Biochemist: The target is an S24/S26 family peptidase from Bacteroides.

Target sequence: MKKTFDNVVLLSEVHRLVRRGYAVTIPVRGNSMLPFLADGRDAVVLRAHESSSLRVGTLALVRTGDGRIVLHRIVRRNGRHLWLQGDGNVAQMEEADLADVLAVAVAVVRKERTYPVSGRAWRFYSWCWLHLGHWRRYVLAVYRRLAL

Starting binder: SEEERRKMILAFIFLMFVTDGENRKMFESALREYIKDPKNREIFREIIKEAEELLADDDDDDPEIDEFMRTLKRLLQ

Here is the predicted structure of the unmutated complex.
């Protein structure tokens, strides 16, 4: 699929740039991070990470075991092991090693405004989302009905 | 159950946060009705306190979250 190939090349270049200290902005593709991030609405600003900054709630760019690169939320961590999940994909969870993390999101760009992840809105969104737990699928179902 | 009540309140709050316009007003109205029950109201108060603690150490300028918190607190009055 052309989209998949282009994303891999782009994301490999993102990894290279963030390791050199650049912040890189990429458009959101797909809806695995709904309702927080939407394809065609949002972009995300990525930067290099430190191991200590990879906490539960962090949105990280990660290479999964099947070779795909995803931008998903860390939902559990135990030492070097990470579990990630797209906010909009509550049926699937990815596992990764710390070495598989390519970058972290530091801001969201929406309608020409930039919202840092250190900001209160991101913290509030993430807090709510993580504490909804199993109820996230009901919230997603309601939210998606409103988008139609 | 108390856990289910908490999840329902969090769901309303979250849906208010991620929607706007008439959809947000609909969820706000639903939450207002839900917290007429004293058990739900107390859980809502606890949730507000937790959210305020989460947001207390703030160095960003985000009037939208400030207004949102004011809206939630108004439901307690």
């Amino acid at each position: 699929m052309k989209k998949t190939f282009d994303n891999v090349v782009l994301l490999s270049e993102v990894h290279r740039l963030v390791r050199r200290g650049y912040a890189v902005t990429i458009p959101v593709r797909g809806n695995s991070m709904l309702p927080f991030l939407a394809d065609g609405r949002d972009a995300v600003v990525l930067r290099a990470h430190e191991s200590s900054s990879l906490r539960v709630g962090t949105l990280a760019l990660v290479r999964t075991g099947d070779g795909r690169i995803v931008l998903h939320r860390i939902v559990r961590r135990n030492g070097r092991h990470l579990w990630l999940q797209g906010d909009g994909n509550v049926a699937q969870m990815e596992e990764a090693d710390l070495a598989d993390v390519l970058a972290v999101a530091v801001a969201v760009v929406r309608k020409e405004r930039t919202y840092p992840v250190s900001g209160r809105a991101w913290r509030f969104y993430s807090w709510c989302w993580l504490h909804l737990g199993h109820w996230r699928r009901y919230v997603l179902a309601v939210y998606r009905r409103l988008a139609l | 159950s108390e856990e289910e009540r908490r999840k329902m309140i969090l769901a309303f709050i979250f849906l208010m946060f991620v929607t706007d316009g008439e959809n947000r007003k609909m969820f706000e109205s639903a939450l207002r009705e839900y917290i007429k029950d004293p058990k739900n109201r107390e859980i809502f108060r606890e949730i507000i306190k937790e959210a305020e603690e989460l947001l207390a150490d703030d160095d960003d300028d985000d009037p939208e979250i400030d207004e949102f918190m004011r809206t939630l607190k108004r439901l307690l009055q």

Structural biologist: Every structure here, and every gain, loss or tie, is computed rather than measured.

Biochemist: The first trial is p.Ala51Leu/p.Asp57Gln, in the binder's third helix. What do the old residues touch?

Structural biologist: Ala51 rests against the target's Phe124, and Asp57 grazes its Arg123. The pair is predicted to bind better and becomes the parent, the design to beat. Leu51 reaches target Trp127 as well as Phe124, and Gln57 hydrogen-bonds to Arg123. Either could help, but they arrive together, so neither can take the credit.

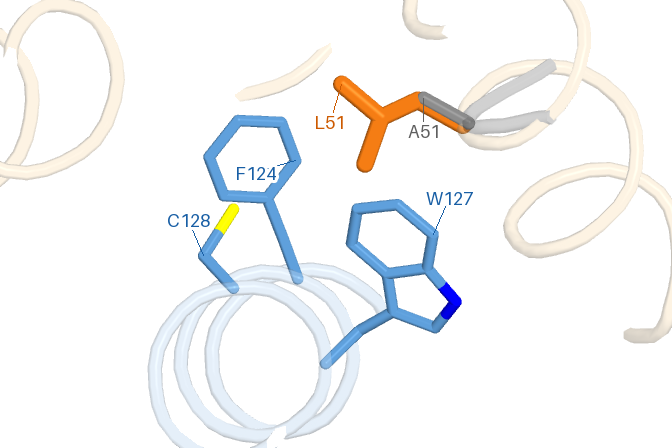
The p.Ala51Leu site with target Phe124, Trp127 and Cys128, with the old side chain gray, the new one orange and target residues blue. Only one of the repeated predictions is pictured each time, with dashes for its possible hydrogen bonds; the description keeps to bonds found in a majority of the models.

Biochemist: What about p.Leu55His, in the same helix?

Structural biologist: Leu55 lies against target Arg120 and Phe124, and its backbone hydrogen-bonds to Arg120. The variant scores level with the parent, which stays. His55 makes a hydrogen bond to Arg120 but gives up the nonpolar contacts, perhaps an even trade.

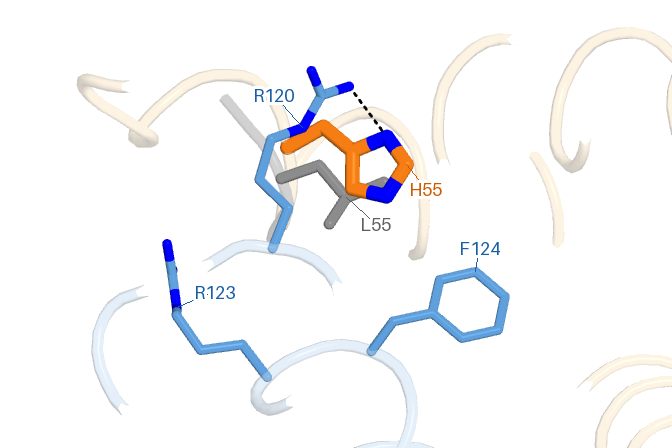
The p.Leu55His replacement beside target Arg120, Arg123 and Phe124.

Biochemist: Next is p.Leu51Thr/p.Phe68Tyr.

Structural biologist: Leu51 touches target Phe124 and Trp127, while Phe68, in the binder's fourth helix, also meets Phe124. The predicted effect is negative. Both new residues keep those partners, so the contacts don't explain it. Each brings a hydroxyl toward an aromatic surface, where burying it might be costly.

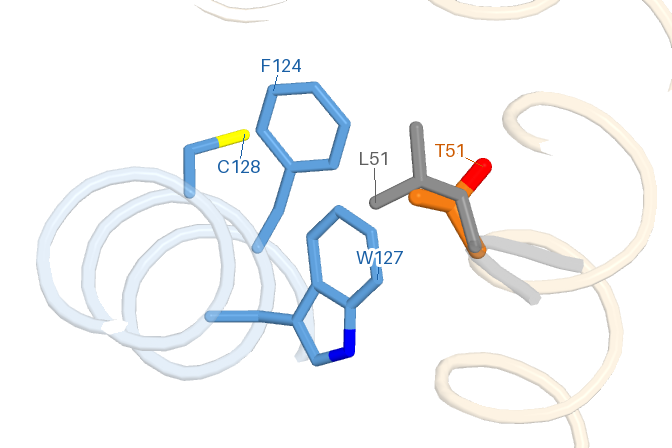
Target Phe124, Trp127 and Cys128 around p.Leu51Thr.

Biochemist: And p.Ala11Ile/p.Phe68Met?

Structural biologist: Ala11, in the binder's first helix, only brushes target Leu132, Trp135 and Val139, and Phe68 sits against Phe124. This comes out far behind in the prediction. Ile11 contacts Trp135 and Val139, but Met68 hardly reaches Phe124, and the binder's Phe14 loses target Leu132. Crowding at position 11, the missing ring at 68, or both could be responsible.

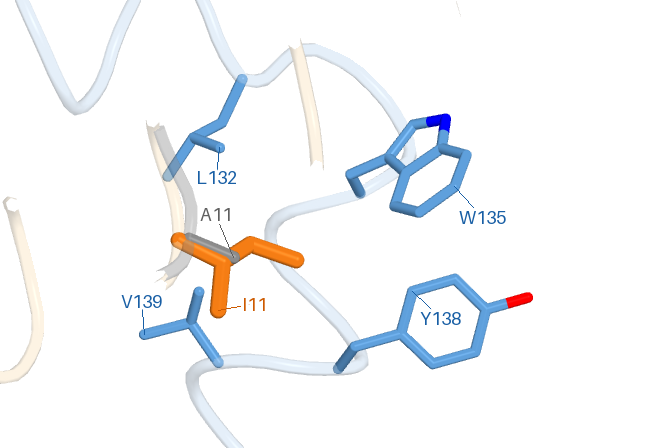
The p.Ala11Ile site with target Leu132, Trp135, Tyr138 and Val139.

Biochemist: How does p.Ala11Glu fare on its own?

Structural biologist: It replaces the same lightly touching alanine, and it is inferior by the score. Glu11 lies against target Val139, putting a charge on a hydrophobic patch. Taken with the isoleucine trial, this suggests that a small residue suits the spot.

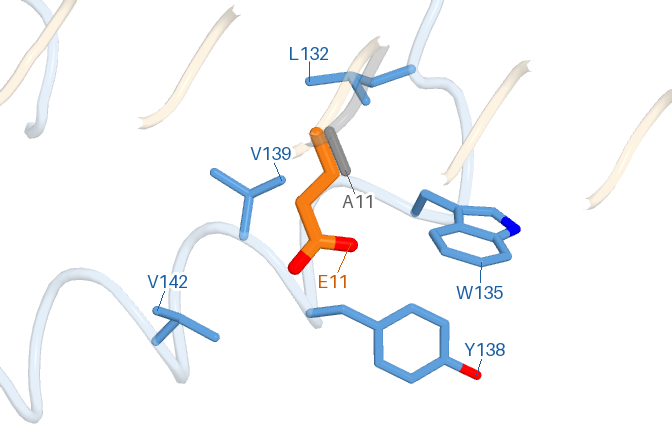
The p.Ala11Glu replacement among target Leu132, Trp135, Tyr138, Val139 and Val142.

Biochemist: What happens with p.Val18Ala/p.Thr19Val?

Structural biologist: Val18, at the end of the first helix, contacts target Pro35, Tyr125 and Tyr143. Thr19, in the following loop, skims Tyr143 and Leu146. The variant is predicted to bind worse. Ala18 retains only Tyr143, and Val19 scarcely meets that ring. Lost hydrophobic filling at 18 is a plausible cause, though the pair isn't separated.

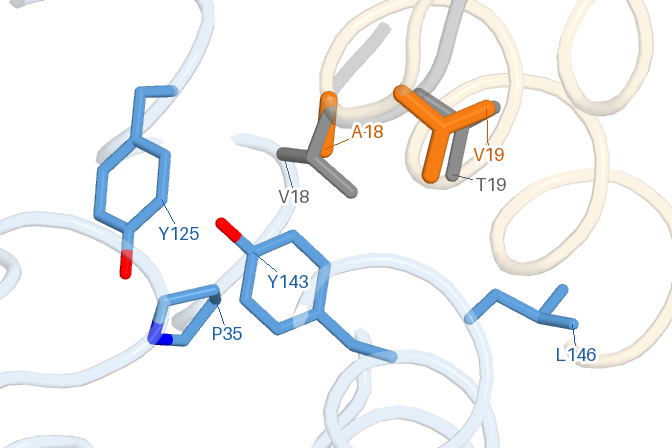
Target Pro35, Tyr125, Tyr143 and Leu146 around p.Val18Ala/p.Thr19Val.

Biochemist: Back in the third helix, what does p.Glu50Tyr do?

Structural biologist: Glu50 runs alongside target Trp127. The replacement scores below the parent. Tyr50 touches the same tryptophan and finds no new partner, while the binder's Asp62 loses contact with target Arg120. The contacts offer no clear reason, but an aromatic neighbor evidently doesn't guarantee a gain from another ring.

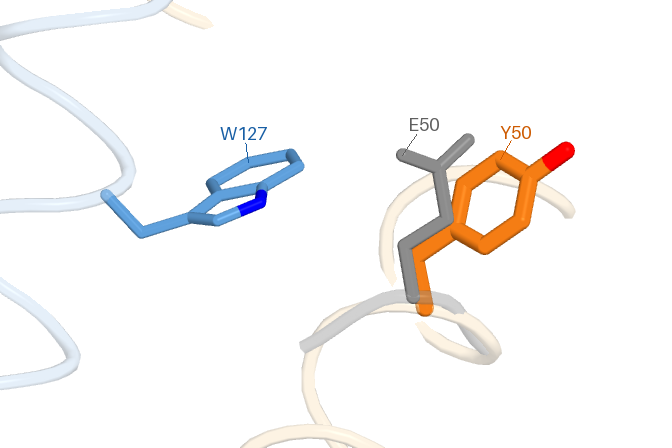
The p.Glu50Tyr replacement beside target Trp127.

Biochemist: Now consider p.Leu15Asn/p.Asp60Glu.

Structural biologist: Leu15, in the first helix, nestles against target Val139, Val142 and Tyr143. Asp60, in the loop after the third helix, bonds to target Arg120 through its own backbone. The predicted effect is strongly negative. Glu60 keeps that hydrogen bond, whereas Asn15 only grazes the valines, and the binder's Ile13 loses target Phe124. Trading leucine for a polar amide on this greasy surface seems the likelier cause, although it isn't tested alone.

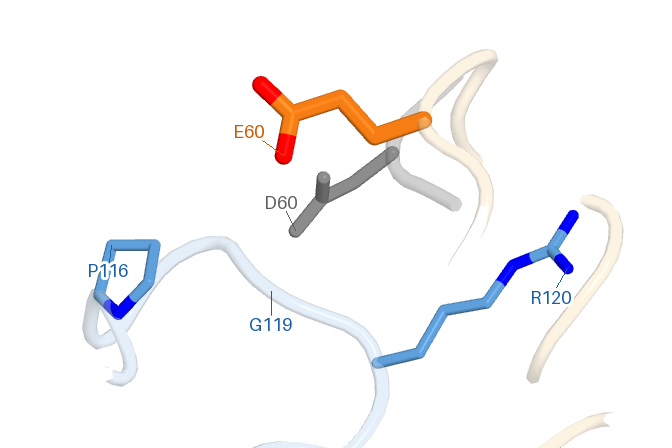
The p.Asp60Glu site with target Pro116, Gly119 and Arg120.

Biochemist: How about p.Leu55Trp?

Structural biologist: Here again is the leucine against target Arg120 and Phe124. The variant comes out behind in the prediction. Trp55 preserves both contacts and the backbone hydrogen bond, but the binder's Gln57 loses its bond to target Arg123, and Asp62 lets go of Arg120. The bulky ring may disturb its neighbors.

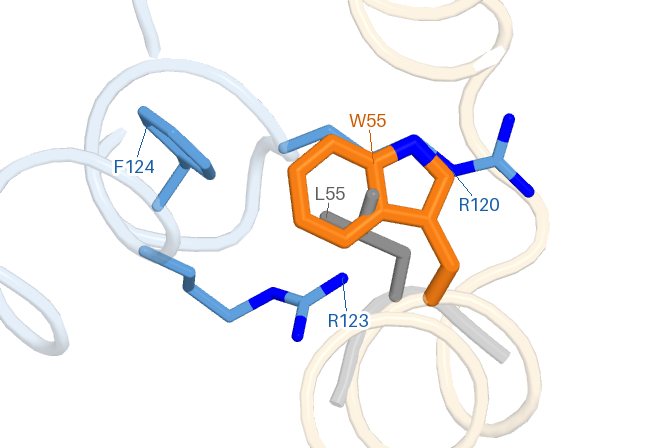
Target Arg120, Arg123 and Phe124 around p.Leu55Trp.

Biochemist: And p.Glu50Leu/p.Asp58Gly?

Structural biologist: Glu50 flanks target Trp127, and Asp58, in the binder's loop, forms salt bridges with target Arg120 and Arg123. The prediction is essentially unchanged, so the parent stays. Leu50 still meets Trp127, while Gly58 just brushes target Ser118 and the arginines. The binder's Asp60 gains contact with target Gly119 and a hydrogen bond to the Arg120 backbone. Those may offset the lost bridges, or the replacements may cancel each other.

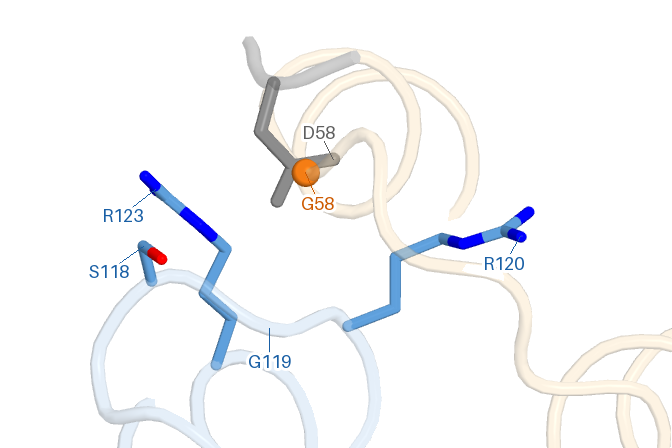
The p.Asp58Gly site with target Ser118, Gly119, Arg120 and Arg123.

Biochemist: What does p.Asp58Ala do alone?

Structural biologist: It removes the same aspartate that bridges those arginines. It is superior by the score and becomes the new parent. Ala58 tucks against target Gly119 and Arg120, and Asp60 makes the same gains as in the glycine trial, although Gln57 loses its bond to Arg123. A small, neutral residue probably lets the loop settle against the target. Exposed salt bridges often contribute little, because water competes for the charges.

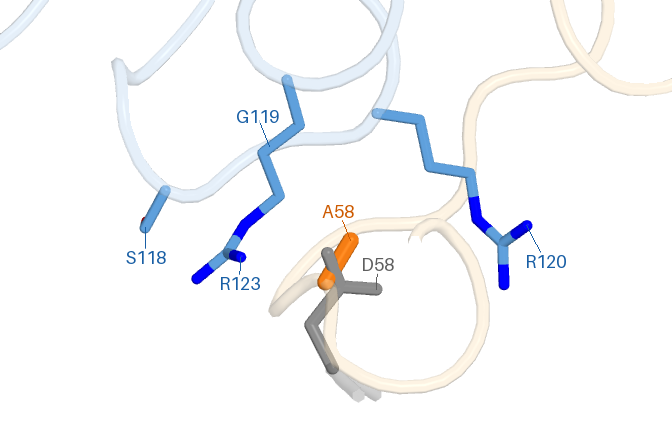
The p.Asp58Ala replacement near target Ser118, Gly119, Arg120 and Arg123.

Biochemist: From that parent, what comes of p.Asn23Arg?

Structural biologist: Asn23, in the binder's second helix, touches target Leu146. The predicted effect is neutral, and the replacement isn't kept. Arg23 holds that contact and adds a hydrogen bond to the Leu146 backbone, while the binder's Leu55 loses its bond to target Arg120. A new bond near the target's chain end may be worth little.

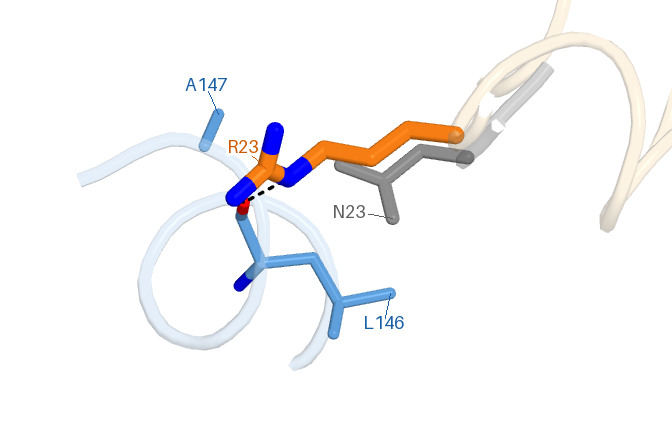
The p.Asn23Arg replacement beside target Leu146 and Ala147.

Biochemist: What if the original alanine returns, with p.Leu51Ala?

Structural biologist: Leu51 spans target Phe124 and Trp127. The reversion scores about the same as the parent, so leucine stays. Ala51 now touches both rings too, although the binder's Leu55 and Met69 lose Phe124. Leucine's extra bulk therefore looks dispensable, at least with Ala58 present, which cautions against crediting it for the first trial's gain.

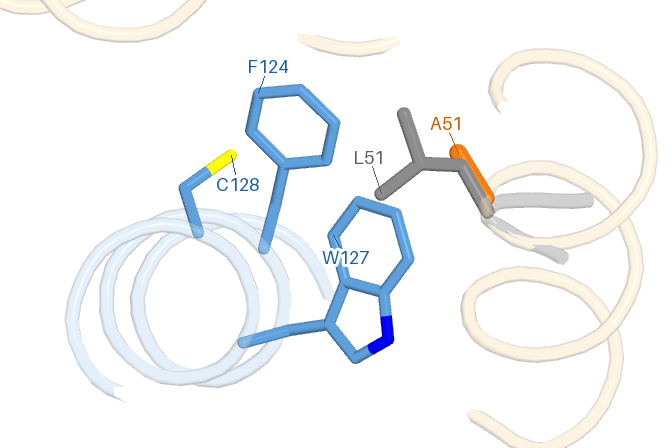
Target Phe124, Trp127 and Cys128 around p.Leu51Ala.

Biochemist: How does p.Leu55Phe compare?

Structural biologist: Leu55 still contacts target Arg120 and Phe124, with its backbone bonded to the arginine. The variant is predicted to bind worse. Phe55 keeps both neighbors but loses the hydrogen bond, and the binder's Leu15, Phe17 and Met69 lose target Tyr143, Tyr125 and Phe124, respectively. Since the smaller histidine ties and tryptophan also falls behind, large hydrophobic rings seem to fit poorly here.

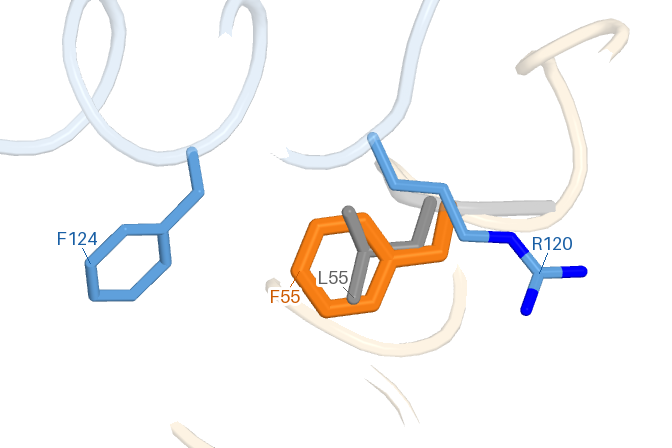
The p.Leu55Phe replacement beside target Arg120 and Phe124.

Biochemist: What about p.Lys7Asp/p.Phe68His?

Structural biologist: Lys7, in the first helix, hydrogen-bonds to the backbone of target His131 and lies along Leu132 and Trp135. Phe68 meets target Phe124. The pair scores below the parent. Asp7 keeps only Trp135, presumably because it is short and cannot donate that hydrogen bond. His68 still touches Phe124 but is more polar, so either replacement could contribute.

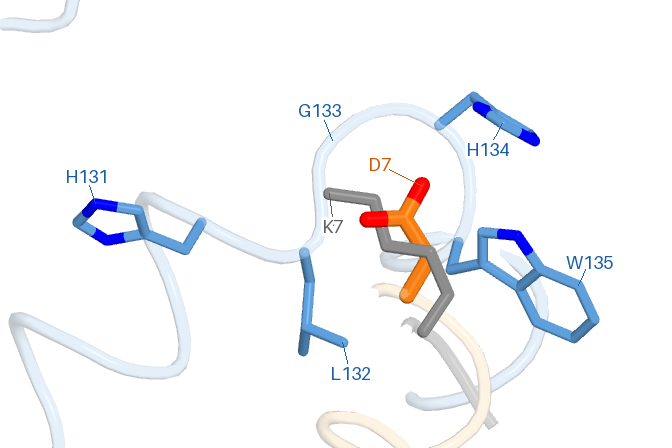
The p.Lys7Asp site with target His131, Leu132, Gly133, His134 and Trp135.

Biochemist: And p.Leu10Tyr, in that same first helix?

Structural biologist: Leu10 sits among target Trp127, His131 and Leu132. The replacement is inferior by the score. Tyr10 hydrogen-bonds to Trp127 and touches Cys128 and His131, but leaves Leu132. The binder's Glu50 also loses Trp127, and Leu15 loses target Tyr143. The larger ring probably disrupts more than its hydrogen bond repays.

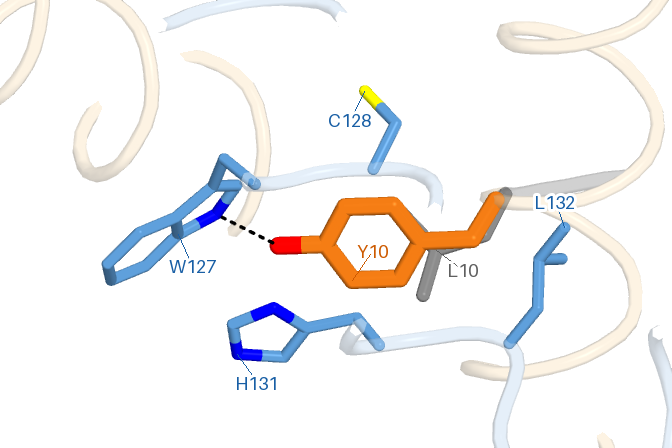
Target Trp127, Cys128, His131 and Leu132 around p.Leu10Tyr.

Biochemist: Which design is best overall?

Structural biologist: The one carrying p.Ala51Leu/p.Asp57Gln/p.Asp58Ala. It is predicted to bind better than the start, and its interface is modelled with confidence.

Final binder: SEEERRKMILAFIFLMFVTDGENRKMFESALREYIKDPKNREIFREIIKELEELLAQADDDDPEIDEFMRTLKRLLQ

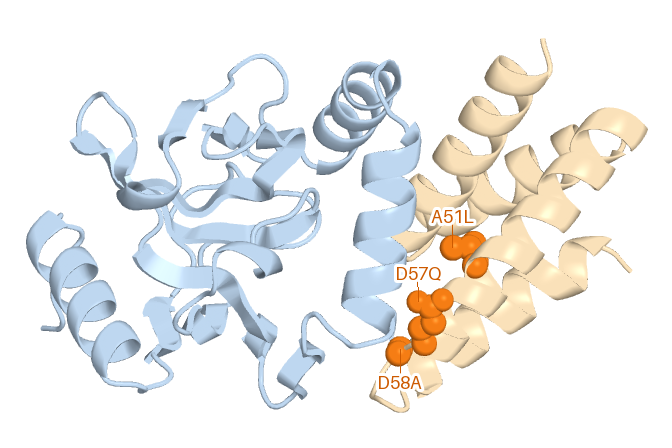
The whole final complex, with the target pale blue, the binder pale orange and side chains that differ from the start as orange spheres.

Biochemist: So what does this target want from a binder?

Structural biologist: The predictions favor well-fitted hydrophobic side chains along the target's helical stretch from Phe124 to Leu146. The binder's first helix supplies Leu10, Phe14, Leu15, Phe17 and Val18, with Lys7 bonding to the target backbone and a small alanine at 11. Phe14 and Phe17 are never varied, so their importance rests on contacts alone.

Around target Phe124 and Trp127, the predictions favor leucine or alanine at binder position 51, leucine or histidine at 55, and phenylalanine at 68, though that position only changes in pairs. Beside target Gly119 and Arg120, they favor alanine at 58 over a salt-bridging aspartate, with the binder's Asp59 and Asp60 hydrogen-bonding to target Ser118 and Arg120, and Asp66 bridging to Arg120.

They disfavor large rings at binder positions 10, 50 and 55, and glutamate at 11. With less certainty, because the replacements are paired, they also argue against bulk at 11, a shorter residue at 18, polar residues at 15 and 51, and aspartate at 7.